# Substitutions in a nanobody designed against dihydrofolate reductase

The target was dihydrofolate reductase.

Target sequence: MTWVGLIWAEAHGGVIGAEGGMPWHVPEDMAHFKEVTLGAPVVMGRKTWDSLPERFRPLAGRDNIVVTRQQDWSEEGARRAATVAEAVRGLDRAWIIGGAEIFRQVIGDADHLEVTELDLDVAGDAYAPDKTGWRLVDEGEWHTSRTGVRYRFLGYER

Starting nanobody, numbered sequentially along the chain: QVQLQESGGGLVQPGGSLRLSCAASGFTPNYLIYSWVRQAPGEGREWVSSIYILAGATYYADSVKGRFTIARDNVKNTLYLLMDSLKSDDTAVYYCARIRTTLAVSEYSWGQGTQVTVSS

Computed backbone of the complex, before any changes:
């Protein structure tokens, strides 16, 4: 059985994205994302893959897996899967890195949520999945980013 | 190509004030954060202030908090930095930047910079 973690950052109201990107600049969260996912396979939807600048595709030091219904989709440095279940088959562990639709599809079967909470009010068009039934098991301290935004790291399990 | 052009720098005495402007040509929908960043001689770039376009939230480095104000005029597509109570330590080239953040990287689009010199 594959251990499956979801990782995201969210602003107030569960905002995780706007206009194809993240509507904040918190370098410490970017470093956290790298630290948590480095050395493990990462699973993402096609829109999330497309949002990465070309020079950062694939994400270095991680097997990149893109979930898409497009049967002929192929990009250098990534493996295609039709579903998240197919993407994680045979793996010891995997991190689901987005986007919102992929998170919603898989949160019911995941083992861990790694969530960065941002003390930020911002408008968005993509939102975190419903965490009903998840227990907060790791509540990090609040920190202030070098860019002024307050943040903390939260771990959820069930 | 979209360009950022800073202006309003100059020589000022300690305790003085300046207003920097940054004109942006064109609209780029994926850049949601505008910032001022400064670089003193022989040093790396230091973040000064940011404004988040969709919410209007503003943030400041501790070294400038209470003295500097960031603002944006959406009609003119112009970013401002109002600098009061200037100190010699504020001497730097000031750059405006637009930032697009993804999971992998924050991409910056930079202006040319404007020199601010605070000299007693």
């Amino acid at each position: 059985m594959t251990w499956v973690g979801l990782i995201w950052a969210e602003a107030h109201g569960g905002v995780i994205g706007a206009e194809g990107g993240m509507p904040w600049h918190v370098p410490e969260d970017m470093a956290h994302f790298k630290e948590v996912t480095l050395g493990a396979p990462v699973v993402m939807g096609r829109k999330t893959w497309d949002s990465l600048p070309e020079r950062f595709r694939p994400l270095a030091g991680r097997d990149n897996i893109v979930v898409t219904r497009q049967q002929d989709w192929s990009e250098e440095g990534a493996r295609r899967a039709a579903t998240v279940a197919e993407a994680v088959r045979g793996l010891d562990r995997a991190w689901i890195i987005g986007g919102a639709e992929i998170f919603r599809q898989v949160i019911g079967d995941a083992d861990h949520l790694e969530v960065t909470e941002l003390d930020l009010d911002v408008a968005g068009d993509a939102y975190a999945p419903d965490k009903t039934g998840w227990r907060l098991v790791d509540e990090g301290e609040w920190h202030t980013s070098r860019t002024g935004v307050r943040y903390r790291f939260l771990g959820y399990e069930r | 190509q979209v360009q950022l052009q800073e202006s309003g720098g100059g020589l000022v005495q300690p305790g003085g004030s300046l207003r920097l402007s940054c004109a942006a040509s064109g609209f780029t929908p994926n850049y949601l954060i505008y910032s001022w960043v400064r670089q003193a001689p022989g040093e790396g770039r230091e973040w000064v202030s940011s404004i988040y376009i969709l919410a209007g939230a503003t943030y400041y480095a501790d070294s400038v908090k209470g003295r500097f104000t960031i603002a944006r005029d959406n009609v003119k597509n112009t970013l401002y930095l109002l600098m009061d109570s200037l100190k010699s330590d504020d001497t730097a080239v000031y750059y405006c930047a637009r930032i697009r953040t993804t999971l992998a990287v924050s991409e910056y689009s930079w202006g040319q910079g404007t020199q601010v010199t605070v000299s007693s």

All structures and binding outcomes described here were predicted, and none was measured.

(1) The E107F + Y108K mutant was predicted to bind far less avidly than the parent, here the starting design. In the parent's CDR3, E107 lay against target P53 and formed a salt bridge with target R55, while Y108 both packed against and hydrogen-bonded to target H25. The mutant could not be placed reliably, so its contacts were unknown. Removing an acid and adding a lysine near a target arginine may have been unfavorable, but the two effects could not be separated.

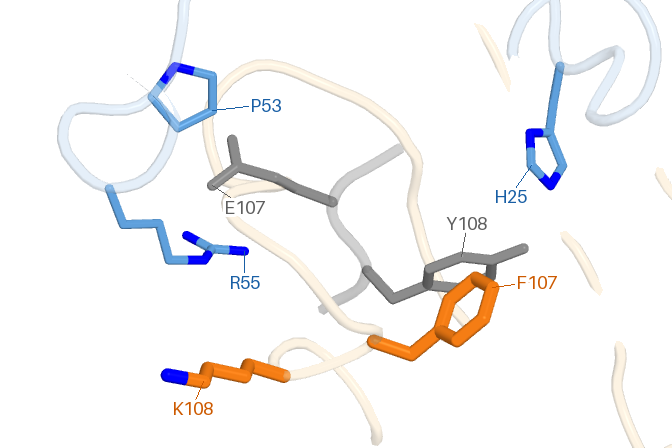
E107F + Y108K laid onto the parent's pose, with old side chains in gray, new ones in orange and target H25, P53 and R55 in blue. Dashes in these pictures mark polar contacts in a single prediction; only those that persist from model to model count as bonds in the text.

(2) When introduced into the parent, I33W + E107I impaired predicted binding. In CDR1, I33 had touched target W24, and the larger tryptophan also reached target H25 and V149. Binder I107 rested on target P53 and F56 but could not pair with R55. Binder L32 lost target A18 and P23, and binder Y52 exchanged target W24 for V122. The missing salt bridge, crowding by the tryptophan, or both may have outweighed the added contacts.

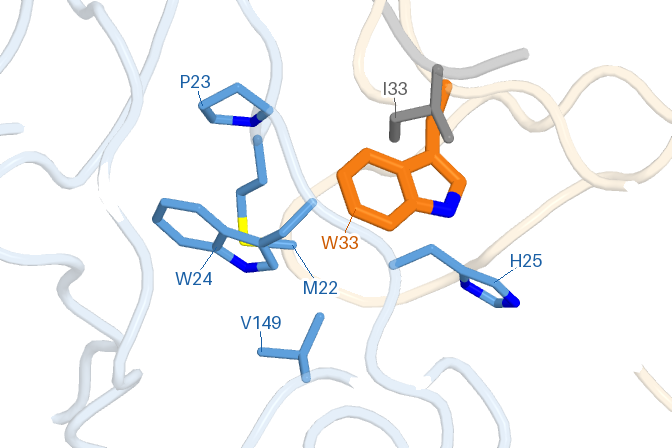
I33W beside target M22, P23, W24, H25 and V149.

(3) In modelled binding, S106M + Y108D made the nanobody inferior to the parent. Both original CDR3 residues had hydrogen-bonded to target H25. Binder M106 instead lay against target H25 and M30, and D108 made no stable contact. Binder A104 gained target F33, while Y52 lost target P23. Losing both hydrogen bonds to the histidine was a plausible cause.

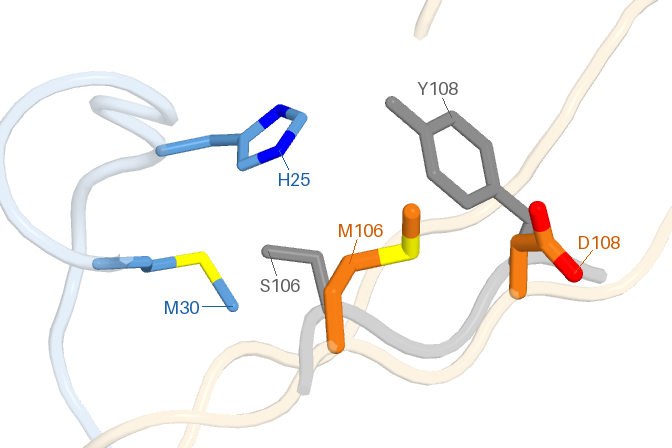
S106M + Y108D with target H25 and M30.

(4) The S106D mutant was expected to bind more avidly than the parent. Aspartate kept the serine's hydrogen bond to target H25 and also packed against that residue, although binder L32 lost contact with target A18. A carboxylate may have offered the imidazole ring a stronger polar partner than the short hydroxyl side chain did. This mutant became the parent.

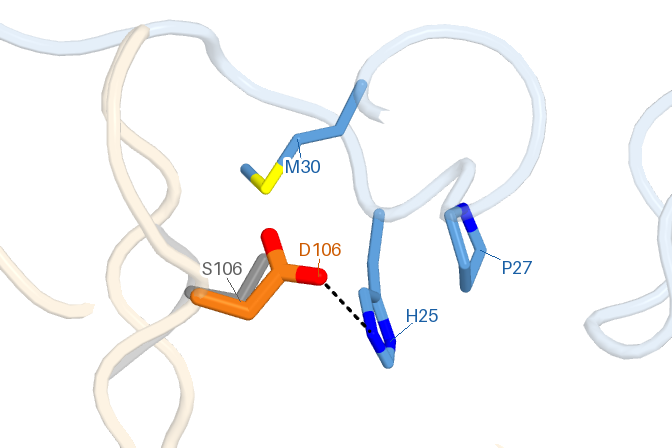
S106D near target H25, P27 and M30.

(5) Introducing Y52T + Y59S into CDR2 weakened predicted binding. Binder Y52 had contacted target W24 and hydrogen-bonded to the H25 backbone, whereas threonine touched target V122. Binder Y59 had covered target L120, G148 and V149; serine retained only G148 and added a hydrogen bond to the target T147 backbone. In CDR3, T101 lost its backbone bond to target M22, and L103 lost target I97. Two small polar residues probably could not replace the broad surfaces of the aromatic rings.

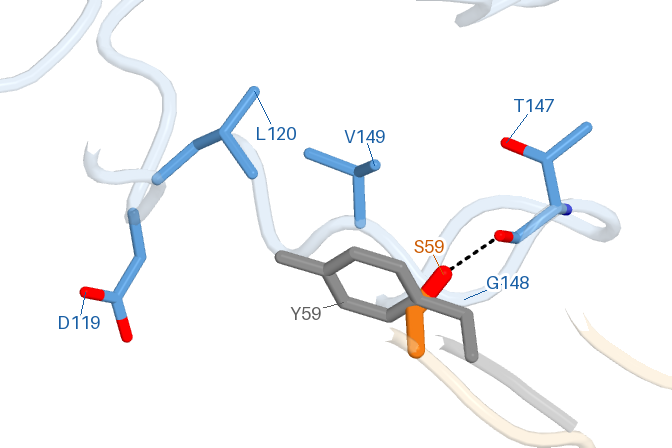
Y59S with target D119, L120, T147, G148 and V149.

(6) For computed binding, N30G made the nanobody superior to the parent. The CDR1 asparagine had only grazed target E19, whereas glycine hydrogen-bonded to it through the binder backbone. Nearby, binder L32 gained contacts with target A18 and E19, though binder Y108 lost its packing against target H25. Glycine's conformational freedom may have let the loop settle closer to the target. The substitution was carried forward.

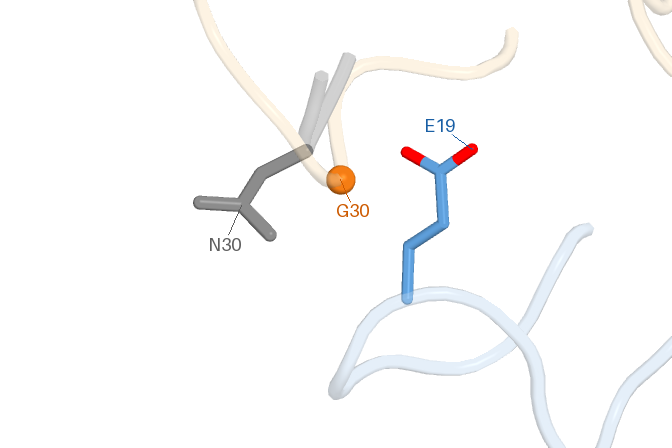
N30G beside target E19.

(7) The nanobody with T101M + L103I was predicted to bind more tightly than the parent. At CDR3 position 101, methionine kept the packing and backbone-to-backbone hydrogen bond with target M22. It gave up threonine's bond to the target W24 backbone but spread across W24, H25, V26 and M30. Binder I103 retained leucine's contacts with target M22, F33 and I97 and added L52. Binder D106 gained target M30, while binder T102 and A104 lost target P53 and F56, respectively. Fuller coverage of this largely nonpolar surface probably explained the gain, and both substitutions were kept.

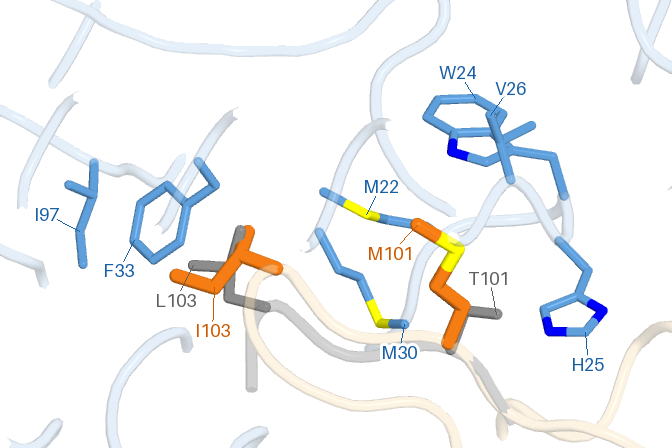
T101M + L103I among target M22, W24, H25, V26, M30, F33 and I97.

(8) In the new parent, the reversion M101T impaired modelled binding. Threonine recovered its hydrogen bond to the target W24 backbone but packed only against M22. Binder Y52 traded target P23 for V149, Y59 lost target L120, and I103 lost target M22. Because I103 was retained, this comparison isolated a benefit of methionine, whose long side chain seemed to be worth more than the hydroxyl's bond.

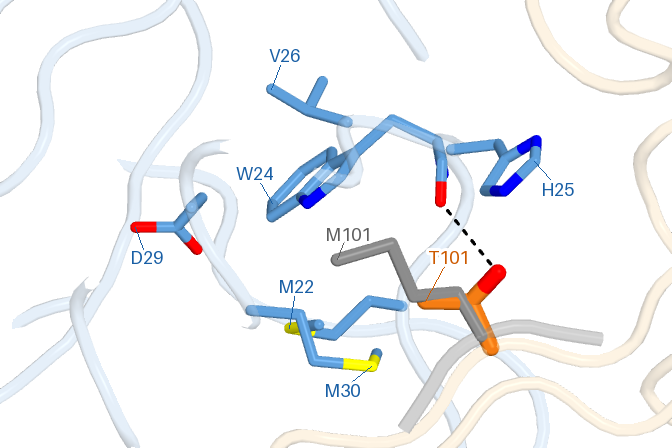
M101T with target M22, W24, H25, V26, D29 and M30.

(9) In predicted affinity, A104K left the nanobody far inferior to the parent. The CDR3 alanine had only brushed target M30, F33, L52 and L59. Lysine reached target F56 and L59, but brought its positive charge close to target R62. Repulsion, together with the cost of placing a charge among nonpolar residues, probably outweighed the extra packing.

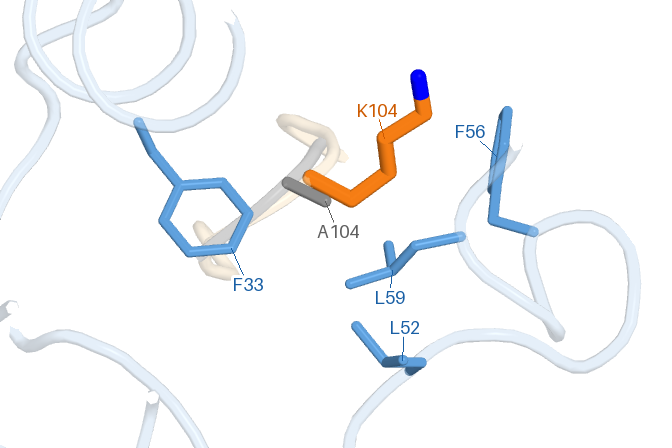
A104K near target F33, L52, F56 and L59.

(10) The A57K + E107R mutant was expected to bind much less avidly than the parent. In CDR2, lysine rested on target L120, which alanine had scarcely reached. In CDR3, arginine preserved glutamate's contact with target P53 but set a positive charge beside target R55. Binder L32 lost target E19, and Y52 exchanged target P23 for V149. Repulsion between the arginines was a likely cause, although a contribution from A57K could not be excluded.

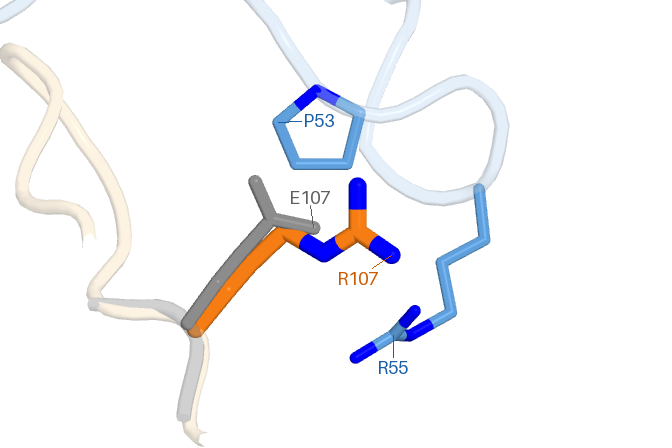
E107R with target P53 and R55.

(11) When placed in CDR1, P29S reduced computed binding. Proline had made only marginal contact with target E19, while serine hydrogen-bonded to its backbone. The contacts therefore did not explain the decline. One possibility was that the rigid proline had helped to hold the loop in a suitable shape.

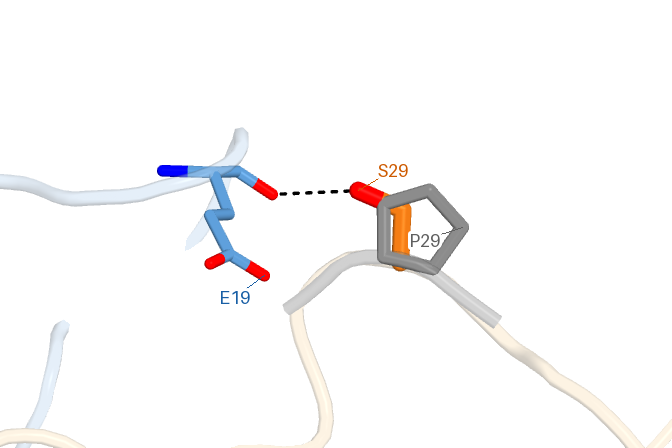
P29S beside target E19.

(12) In terms of predicted binding, I103E made the nanobody much poorer than the parent. The CDR3 isoleucine had nestled among target M22, F33, L52 and I97. Glutamate gave up these contacts and instead touched and hydrogen-bonded to target T48. Binder Y52 and A104 gained target V149 and F33, respectively, but L32 lost target E19 and R100 lost its bond to the target G20 backbone. The new hydrogen bond probably could not repay the cost of stripping water from a carboxylate in a hydrophobic pocket.

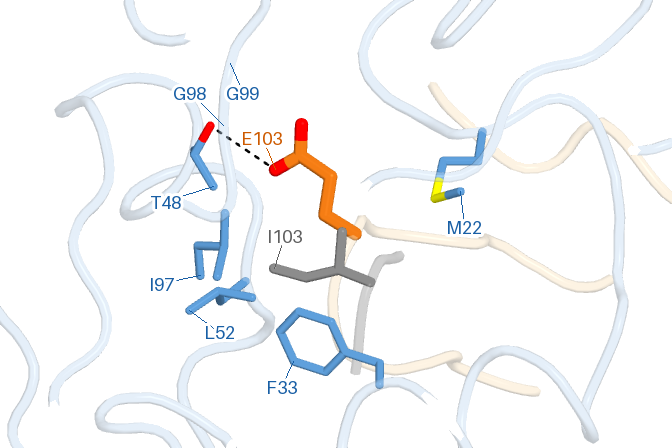
I103E among target M22, F33, T48, L52 and I97.

(13) The nanobody with M101S was predicted to bind less tightly than the parent. Serine kept the backbone bond to target M22 and, like threonine, hydrogen-bonded to the target W24 backbone, but all of methionine's packing disappeared. Binder R100 lost its bond to target G20, D106 no longer packed against target H25, and Y52 shifted from target P23 to V149. As with M101T, the result suggested that this position benefited from nonpolar reach.

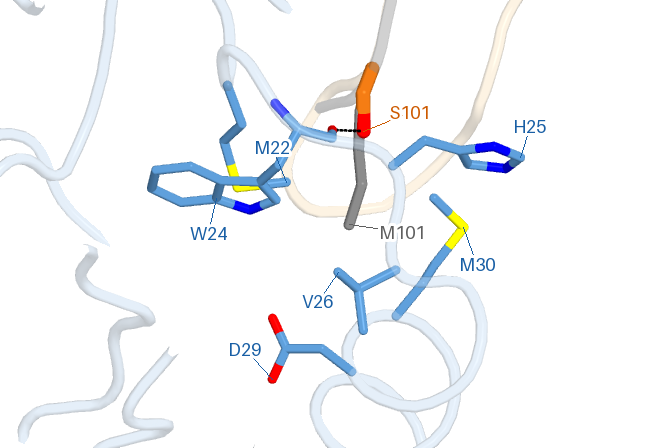
M101S with target M22, W24, H25, V26, D29 and M30.

(14) Introducing Y108T into CDR3 impaired modelled binding. In the parent model used for this comparison, tyrosine both lay against and hydrogen-bonded to target H25, whereas threonine made no lasting contact with the target. Although threonine also carries a hydroxyl, it was probably too short to reach the histidine and had no ring to set against it.

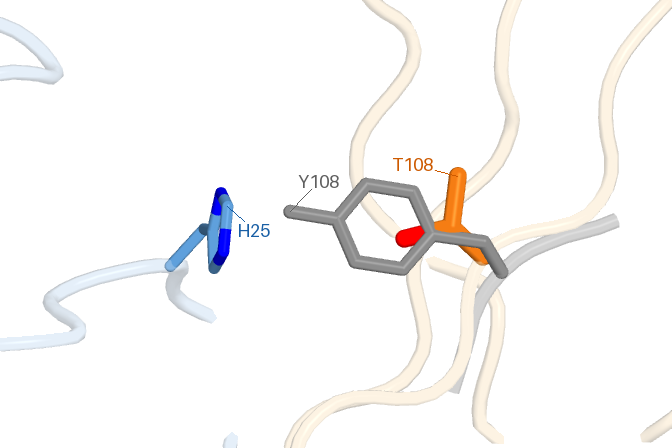
Y108T near target H25.

(15) In expected affinity, the reversion D106S made the nanobody inferior to the parent. The CDR3 serine still hydrogen-bonded to target H25 but lacked aspartate's packing against target H25 and M30. This agreed with mutant 4 and suggested that aspartate was favored for combining a polar bond with close contact, where serine supplied only the bond and the methionine of mutant 3 only the contact.

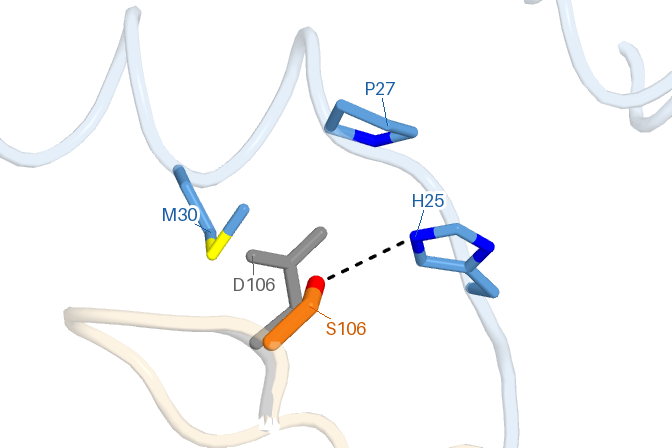
D106S with target H25, P27 and M30.

The best design overall was mutant 7, which carried N30G + T101M + L103I + S106D. It was predicted to bind far better than the starting nanobody, and its interface was modelled with confidence.

Final sequence: QVQLQESGGGLVQPGGSLRLSCAASGFTPGYLIYSWVRQAPGEGREWVSSIYILAGATYYADSVKGRFTIARDNVKNTLYLLMDSLKSDDTAVYYCARIRMTIAVDEYSWGQGTQVTVSS

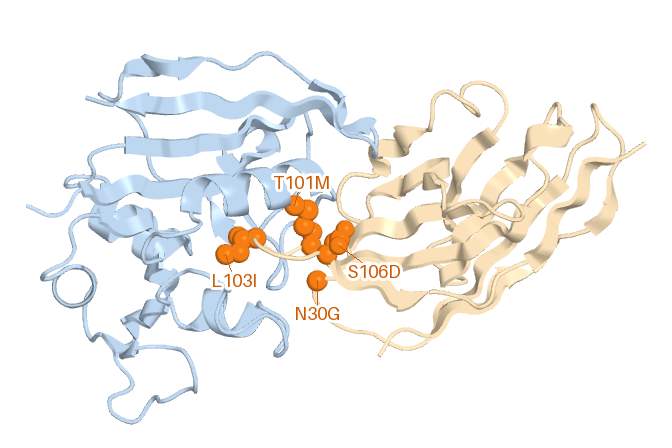
The final complex, with the target in pale blue, the nanobody in pale orange and the side chains that differ from the start as orange spheres.

Taken together, the predictions favored a CDR3 that combined nonpolar packing with polar bonds to target H25. They preferred a long hydrophobic side chain at binder position 101, spanning target M22, W24, H25, V26 and M30, and a branched aliphatic one at 103, against target M22, F33, L52 and I97. Target H25 was best served by binder D106 and Y108. In CDR1, proline at 29 and glycine at 30 were favored near target E19. In CDR2, tyrosines at 52 and 59, tested only as a pair, were preferred over small polar residues for covering target W24, L120 and V149.

The predictions argued most strongly against an acid at binder position 103 and a lysine at 104, near target R62. Every mutant that replaced binder E107, near target R55, also fared worse, although each carried a second substitution. Short polar side chains were disfavored at binder positions 101 and 108, and a new hydrogen bond was generally a poor exchange for broad nonpolar contact.